The target is 3-hydroxyanthranilate 3,4-dioxygenase from Neosartorya fischeri: MLPPALNIPKWLEENSHLLQPPVNNYCVYHPSSPATAGYTVMIVGGPNARTDYHINTTPEFFYQYRGSMLLKTADTSVSPPVFQDIPIHEGSIFLLPANTPHCPVRFKDTVGVVMEQPRPKDAVDTMLWFCKKCGEVVWEKRFVCTDLGTQVKEVVEEFAADQEKRTCKACGTIAETRYQEGEIVQPPRFLE

The starting design is a minibinder of 64 residues: PRMLDRDEATKVFNQIKAQFKSPKDKKKLDKLFEEVLKEIDKEGEISLEEFLEAFSEVEFYNPV

The two are predicted to dock like this:
Amino acid sequence: MLPPALNIPKWLEENSHLLQPPVNNYCVYHPSSPATAGYTVMIVGGPNARTDYHINTTPEFFYQYRGSMLLKTADTSVSPPVFQDIPIHEGSIFLLPANTPHCPVRFKDTVGVVMEQPRPKDAVDTMLWFCKKCGEVVWEKRFVCTDLGTQVKEVVEEFAADQEKRTCKACGTIAETRYQEGEIVQPPRFLE
Amino acid sequence: PRMLDRDEATKVFNQIKAQFKSPKDKKKLDKLFEEVLKEIDKEGEISLEEFLEAFSEVEFYNPV
């Protein structure tokens, strides 16, 4: 017997506490379930203002159910990299192409939905940081993705603990793991 | 604001703890929850906001 459809407003009445720190993200359709065939569907809250960029070898689907987010992207096929910030307003969807470096910045009292397809076997994810001053890659780490949440945390903690890793080799600027208060301006709630 | 008694706080805590897979994180969450229970036993209840703040040093990381 198939489960009932998930109703986002009803789910939020009971579970919105999962959409803020410490959890901030809840997987409602888990990739390990036989029923999903490896698809991941998450309801995502905020705030989240980490500076790490991530490269997923598959596309990612974004939907803002409530409030806006800012999806920061980079094009590393050129040097220096070219950066593009993509506001995703309430009611908007966006499909991030595979292999696009991105950094999702999320804000308090917002609700997003993210869907990811199954990764190919032995897919390698990359995390990286860019120098705020010059745009060069400060540090990157690759891993075979087996448990994304745990592996992301380990990479961020490794970066945070090592000032040499955080030091831009080109200009000496020390990268931070979070944006400062007010540094990233939230897009307007609605598309105008 | 939503107020939690001991039973409600335990249910919410178990939901939070289930999101973390690392034994180190789970142990840290358990220690923080022991302190929260002391506060609930003293005051009778805790606000959801105060409850969640008690665990803020243990973060679930994701790239989305």

The binder's helices lie along target residues H17 to Y26, a stretch that offers the nonpolar P22 and V23. Its tail, residues 59 to 64, runs past the target helix bearing V152 and K153 and ends among strands carrying M42, V44 and V114. Binder D25 and E59 form salt bridges with target K153 and R178, respectively. All the structures and outcomes here are computed predictions, and none has been checked by experiment.

What happens if the first round shortens a side chain in binder helix 1, with Q15N? The score is essentially unchanged. Asparagine keeps the amide and the hydrogen bond to target H17, although binder I16 loses touch with target V23. The starting design remains the baseline, the design that a mutation has to beat.

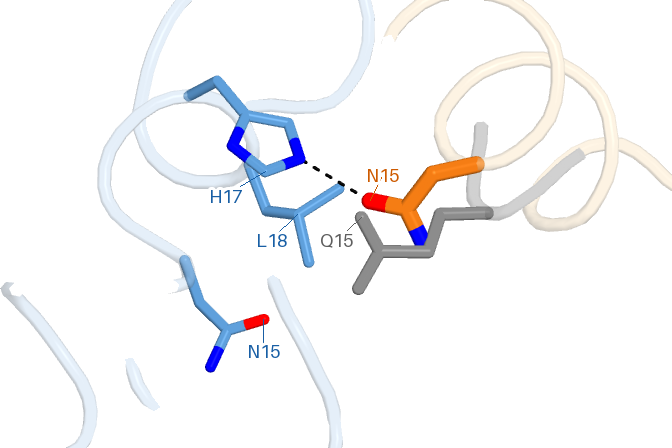
Binder mutation Q15N near target N15, H17 and L18, with the old side chain gray, the new one orange and the target's residues blue. Throughout, dashed lines are the polar contacts of just the one model drawn; the description keeps to bonds found in a majority of the models.

How does F55M, in helix 3, compare? It is predicted to bind more tightly and becomes the baseline. Methionine rests on target P22 just as phenylalanine does, while binder I16 now reaches P22 and binder F60 reaches target G149. A flexible chain in place of a rigid ring may let these neighbors settle closer.

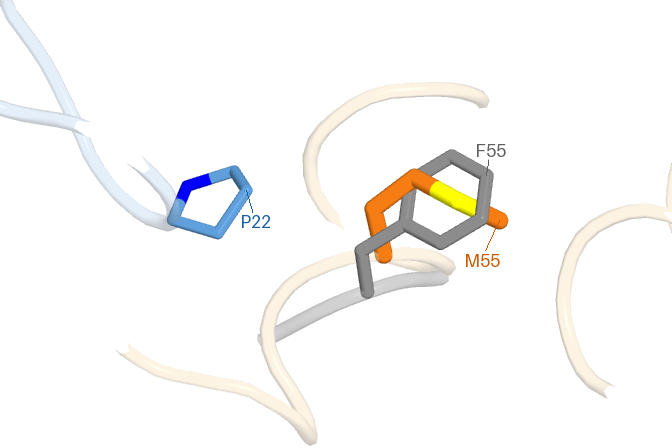
F55M beside target P22.

What about a ring at position 15, with Q15H? This is inferior by the score, so glutamine stays. Histidine leans on target L18 but gives up the hydrogen bond to target H17, and binder I16 comes away from target P22. Since glutamine and asparagine both make that bond, its loss is a plausible cause.

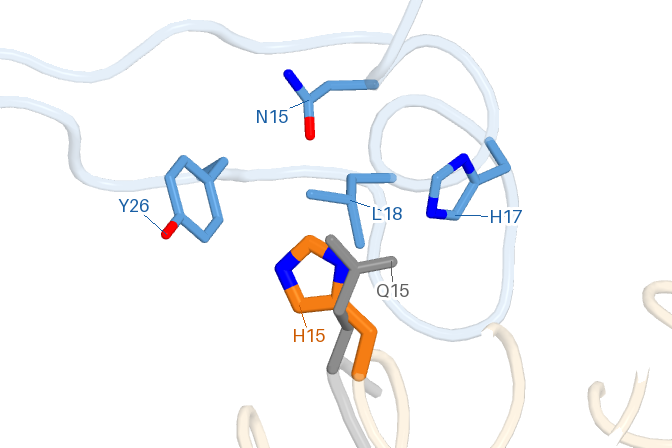
Q15H among target N15, H17, L18 and Y26.

And histidine elsewhere in helix 1, with F13H? Predicted binding is about the same, and the baseline stands. Neither side chain makes lasting contact with the target, which probably explains the indifference.

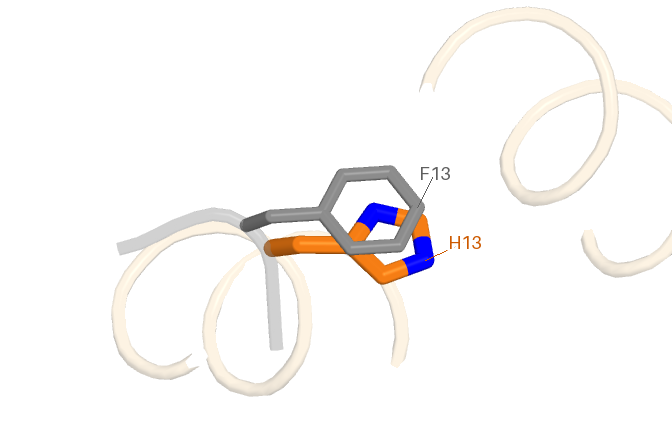
F13H, with no target residue near enough to be drawn.

Turning to the tail, what does F60L do? It is predicted to stabilize the complex and is carried forward. Leucine keeps the backbone-to-backbone hydrogen bond with target P22 and the contact with V23, while giving up N25 and G149. Meanwhile binder S56 and E59 settle against target P21, and binder Q15 meets target L18. The smaller side chain seems to trade some contacts of its own for a closer fit elsewhere.

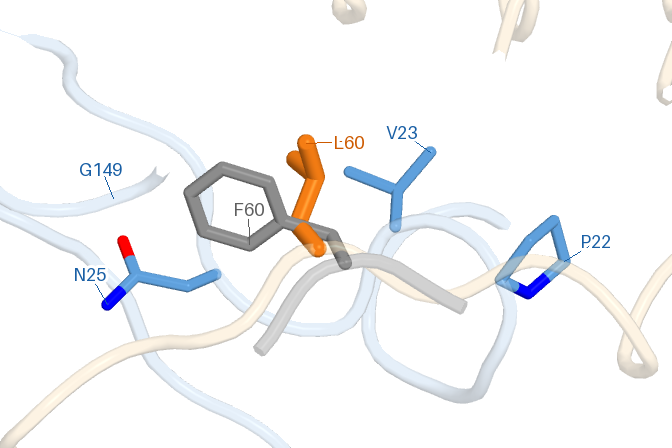
F60L with target P22, V23, N25 and G149.

Next door, what follows from E59Y? The design is predicted to bind more weakly, so glutamate is retained. Tyrosine keeps the contact with target P21 and adds P22, but the salt bridge to R178 and the backbone hydrogen bond to K153 disappear. Binder S56 also leaves target P21. Extra nonpolar contact apparently cannot replace the charge pair.

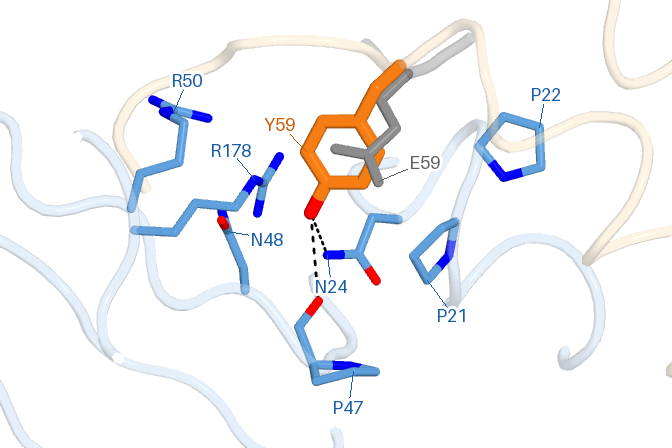
E59Y near target P21, P22, R50 and R178.

How much does it matter if helix 1 is trimmed with Q19A? The score barely moves, and the baseline is kept. Glutamine lies against target V23 and Y26, whereas alanine reaches only V23, suggesting that this contact with Y26 contributes little.

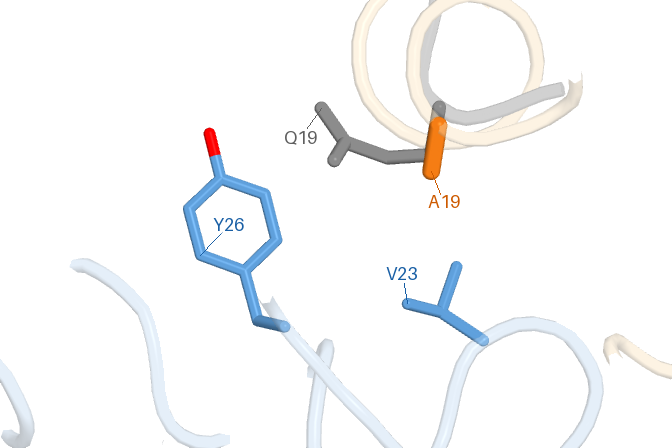
Q19A beside target V23 and Y26.

What does a negative charge in the tail do, with N62D? The result is level with the baseline and is not adopted. Aspartate keeps asparagine's contact with target N25 and adds hydrogen bonds to N25 and the backbone of G149. Those bonds may merely repay the cost of drawing a charged group out of water.

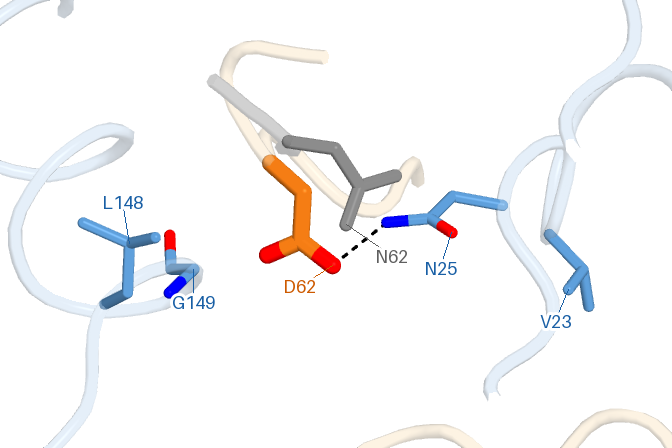
N62D with target V23, N25, L148 and G149.

What if one round pairs I16V in helix 1 with V64L at the tail's tip? Together they are predicted to destabilize the complex, and both are dropped. The shorter residue 16 keeps target V23 but loses P22. The longer residue 64 keeps target M42, V114 and its backbone hydrogen bond to R106, but loses V44. Both changes could spoil a nonpolar fit, and this round cannot separate their effects.

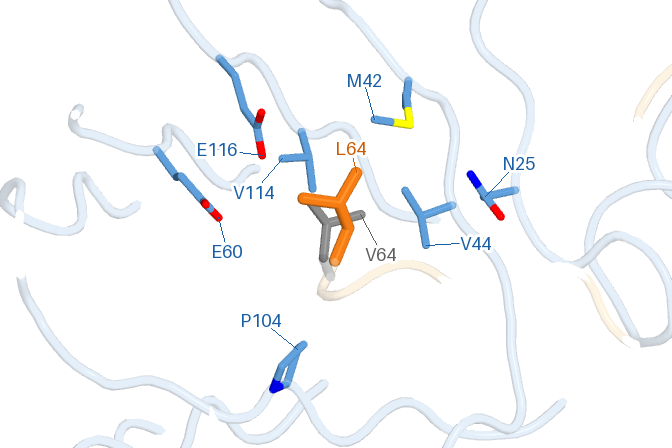
V64L among target residues including M42, V44 and V114.

How does another pair fare, V12I and Q19E, both in helix 1? It is superior by the score, and both join the baseline. Residue 12 only grazes target H17 before and after, and glutamate lies on target V23 and Y26 as glutamine does. The visible gain is a salt bridge from binder K21 to target D147. That may account for the improvement, but neither mutation can be credited alone.

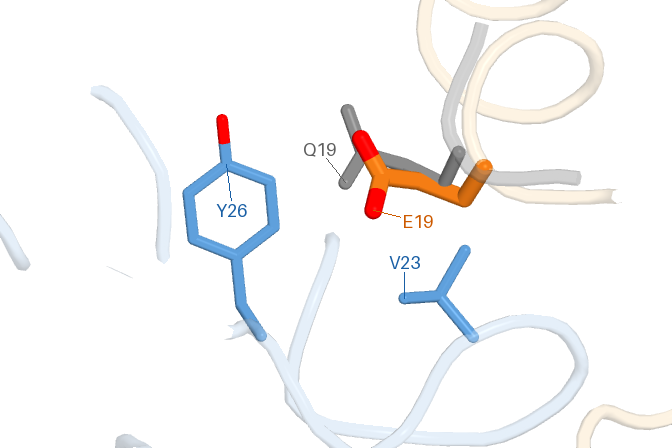
Q19E beside target V23 and Y26.

Back in the tail, what would you expect from L60K? Predicted binding hardly changes, so leucine stays. Lysine preserves the backbone bond with target P22 and the contact with V23, and it also lies against N25, hydrogen bonding to its side chain and backbone. As at position 62, added polar bonds may be offset by lost hydration.

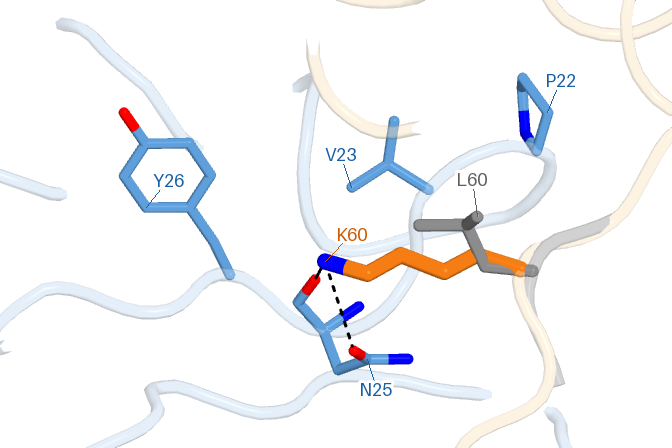
L60K with target P22, V23, N25 and Y26.

What does L48Y bring to helix 3? It is predicted to bind far more weakly and is discarded. Tyrosine touches target H17 as leucine does and adds hydrogen bonds to S16 and the H17 backbone, while binder I12 now rests on H17. These gains do not explain so large a setback, though the bulky ring may be hard to accommodate.

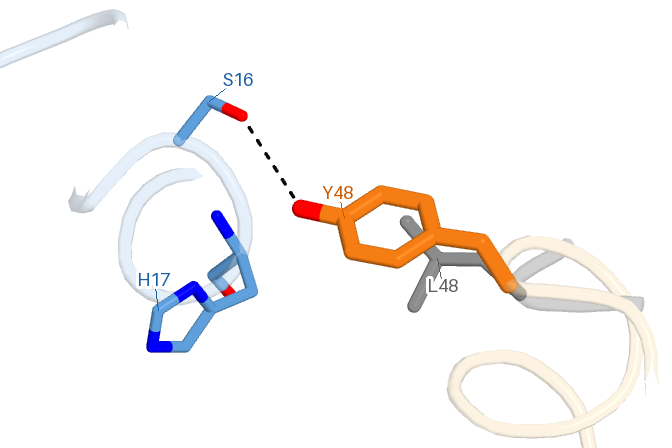
L48Y beside target S16 and H17.

How does the tail respond to a larger ring, with Y61W? The mutation is predicted to destabilize the complex, and tyrosine stays. Tryptophan still meets target R50, K153 and V156 but misses V152, and binder E59 loses its backbone hydrogen bond to target K153. The broader ring may shift the tail along the target helix.

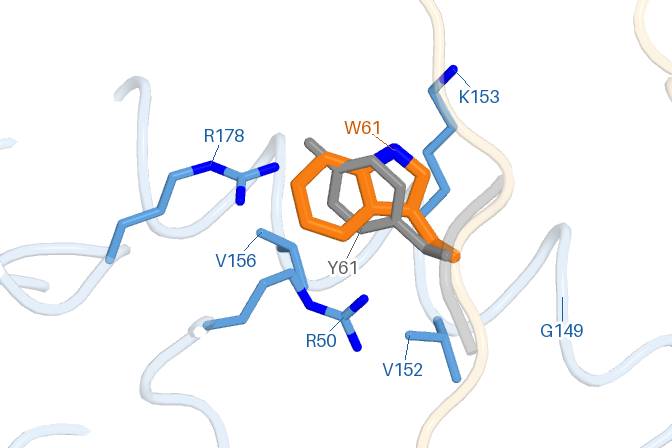
Y61W near target R50, V152, K153 and V156.

What comes of combining Q15R in helix 1 with L48I in helix 3? By the score the pair is inferior, and neither is kept. Arginine hydrogen bonds to target N15 and Y26, abandoning glutamine's bond to H17 and contact with L18. Isoleucine, like leucine, rests on target H17. The lost bond echoes Q15H, but the altered branching at position 48 could also contribute.

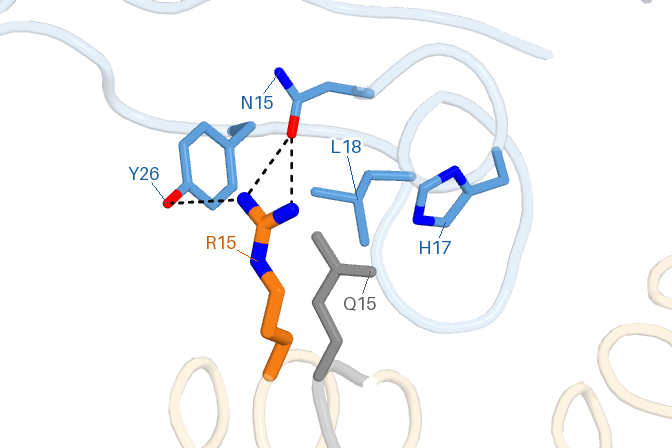
Q15R among target N15, H17, L18 and Y26.

And a smaller side chain in helix 3, with L52V? The prediction is weaker binding, so leucine remains. Leucine spans target H17 and Q20, whereas valine reaches only Q20. Binder P63 gains a backbone hydrogen bond to target H102, apparently too little to compensate.

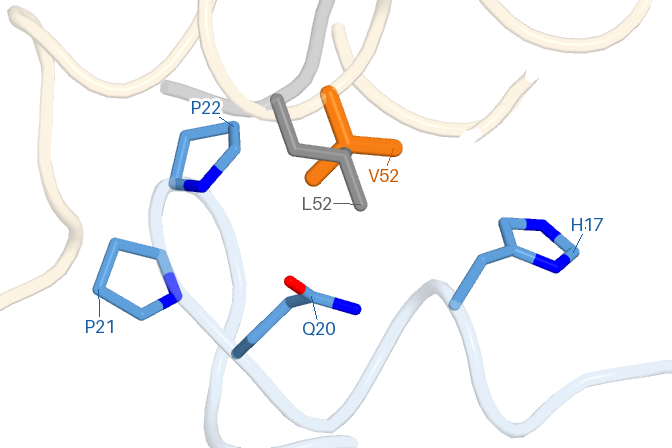
L52V with target H17, Q20, P21 and P22.

The best design overall carries V12I, Q19E, F55M and F60L, and by the score it is far superior to the start: PRMLDRDEATKIFNQIKAEFKSPKDKKKLDKLFEEVLKEIDKEGEISLEEFLEAMSEVELYNPV

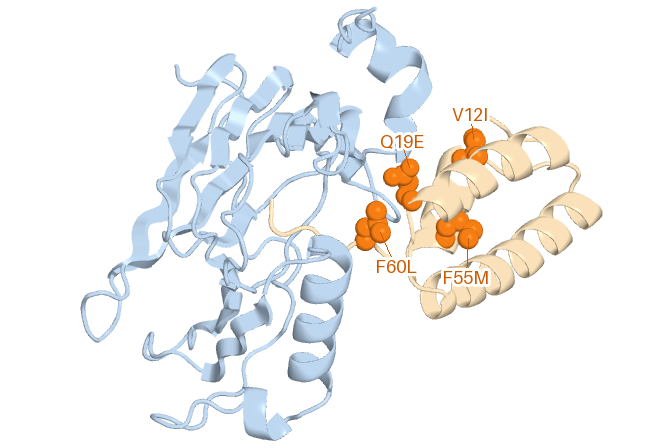
The whole final complex, with the target pale blue, the binder pale orange and side chains that differ from the start as orange spheres.

So what does this target want from a binder? The predictions favor a closely fitted tail, with glutamate at 59 to pair with target R178, and leucine or lysine at 60 beside target P22 and V23. Tyrosine at 61 lies against the target helix, proline at 63 meets target H54, L148 and V152, and valine at 64 sits among target M42, V44 and V114.

Along the helices, they favor methionine at 55 and isoleucine at 16 against target P22. Target H17 is best met by an amide at 15 and leucines at 48 and 52. Binder K21 and D25 supply charges complementary to target D147 and K153, although neither position is varied here. Binder I12 and E19 are favored as a pair, while histidine at 13 and alanine at 19 are tolerated.

The predictions argue most strongly against tyrosine at 48, and also against tyrosine at 59, tryptophan at 61, valine at 52 and giving up the hydrogen bond to target H17. Extra hydrogen bonds alone bring no predicted gain in these rounds, and the favored mutations are those accompanied by new contacts elsewhere along the binder.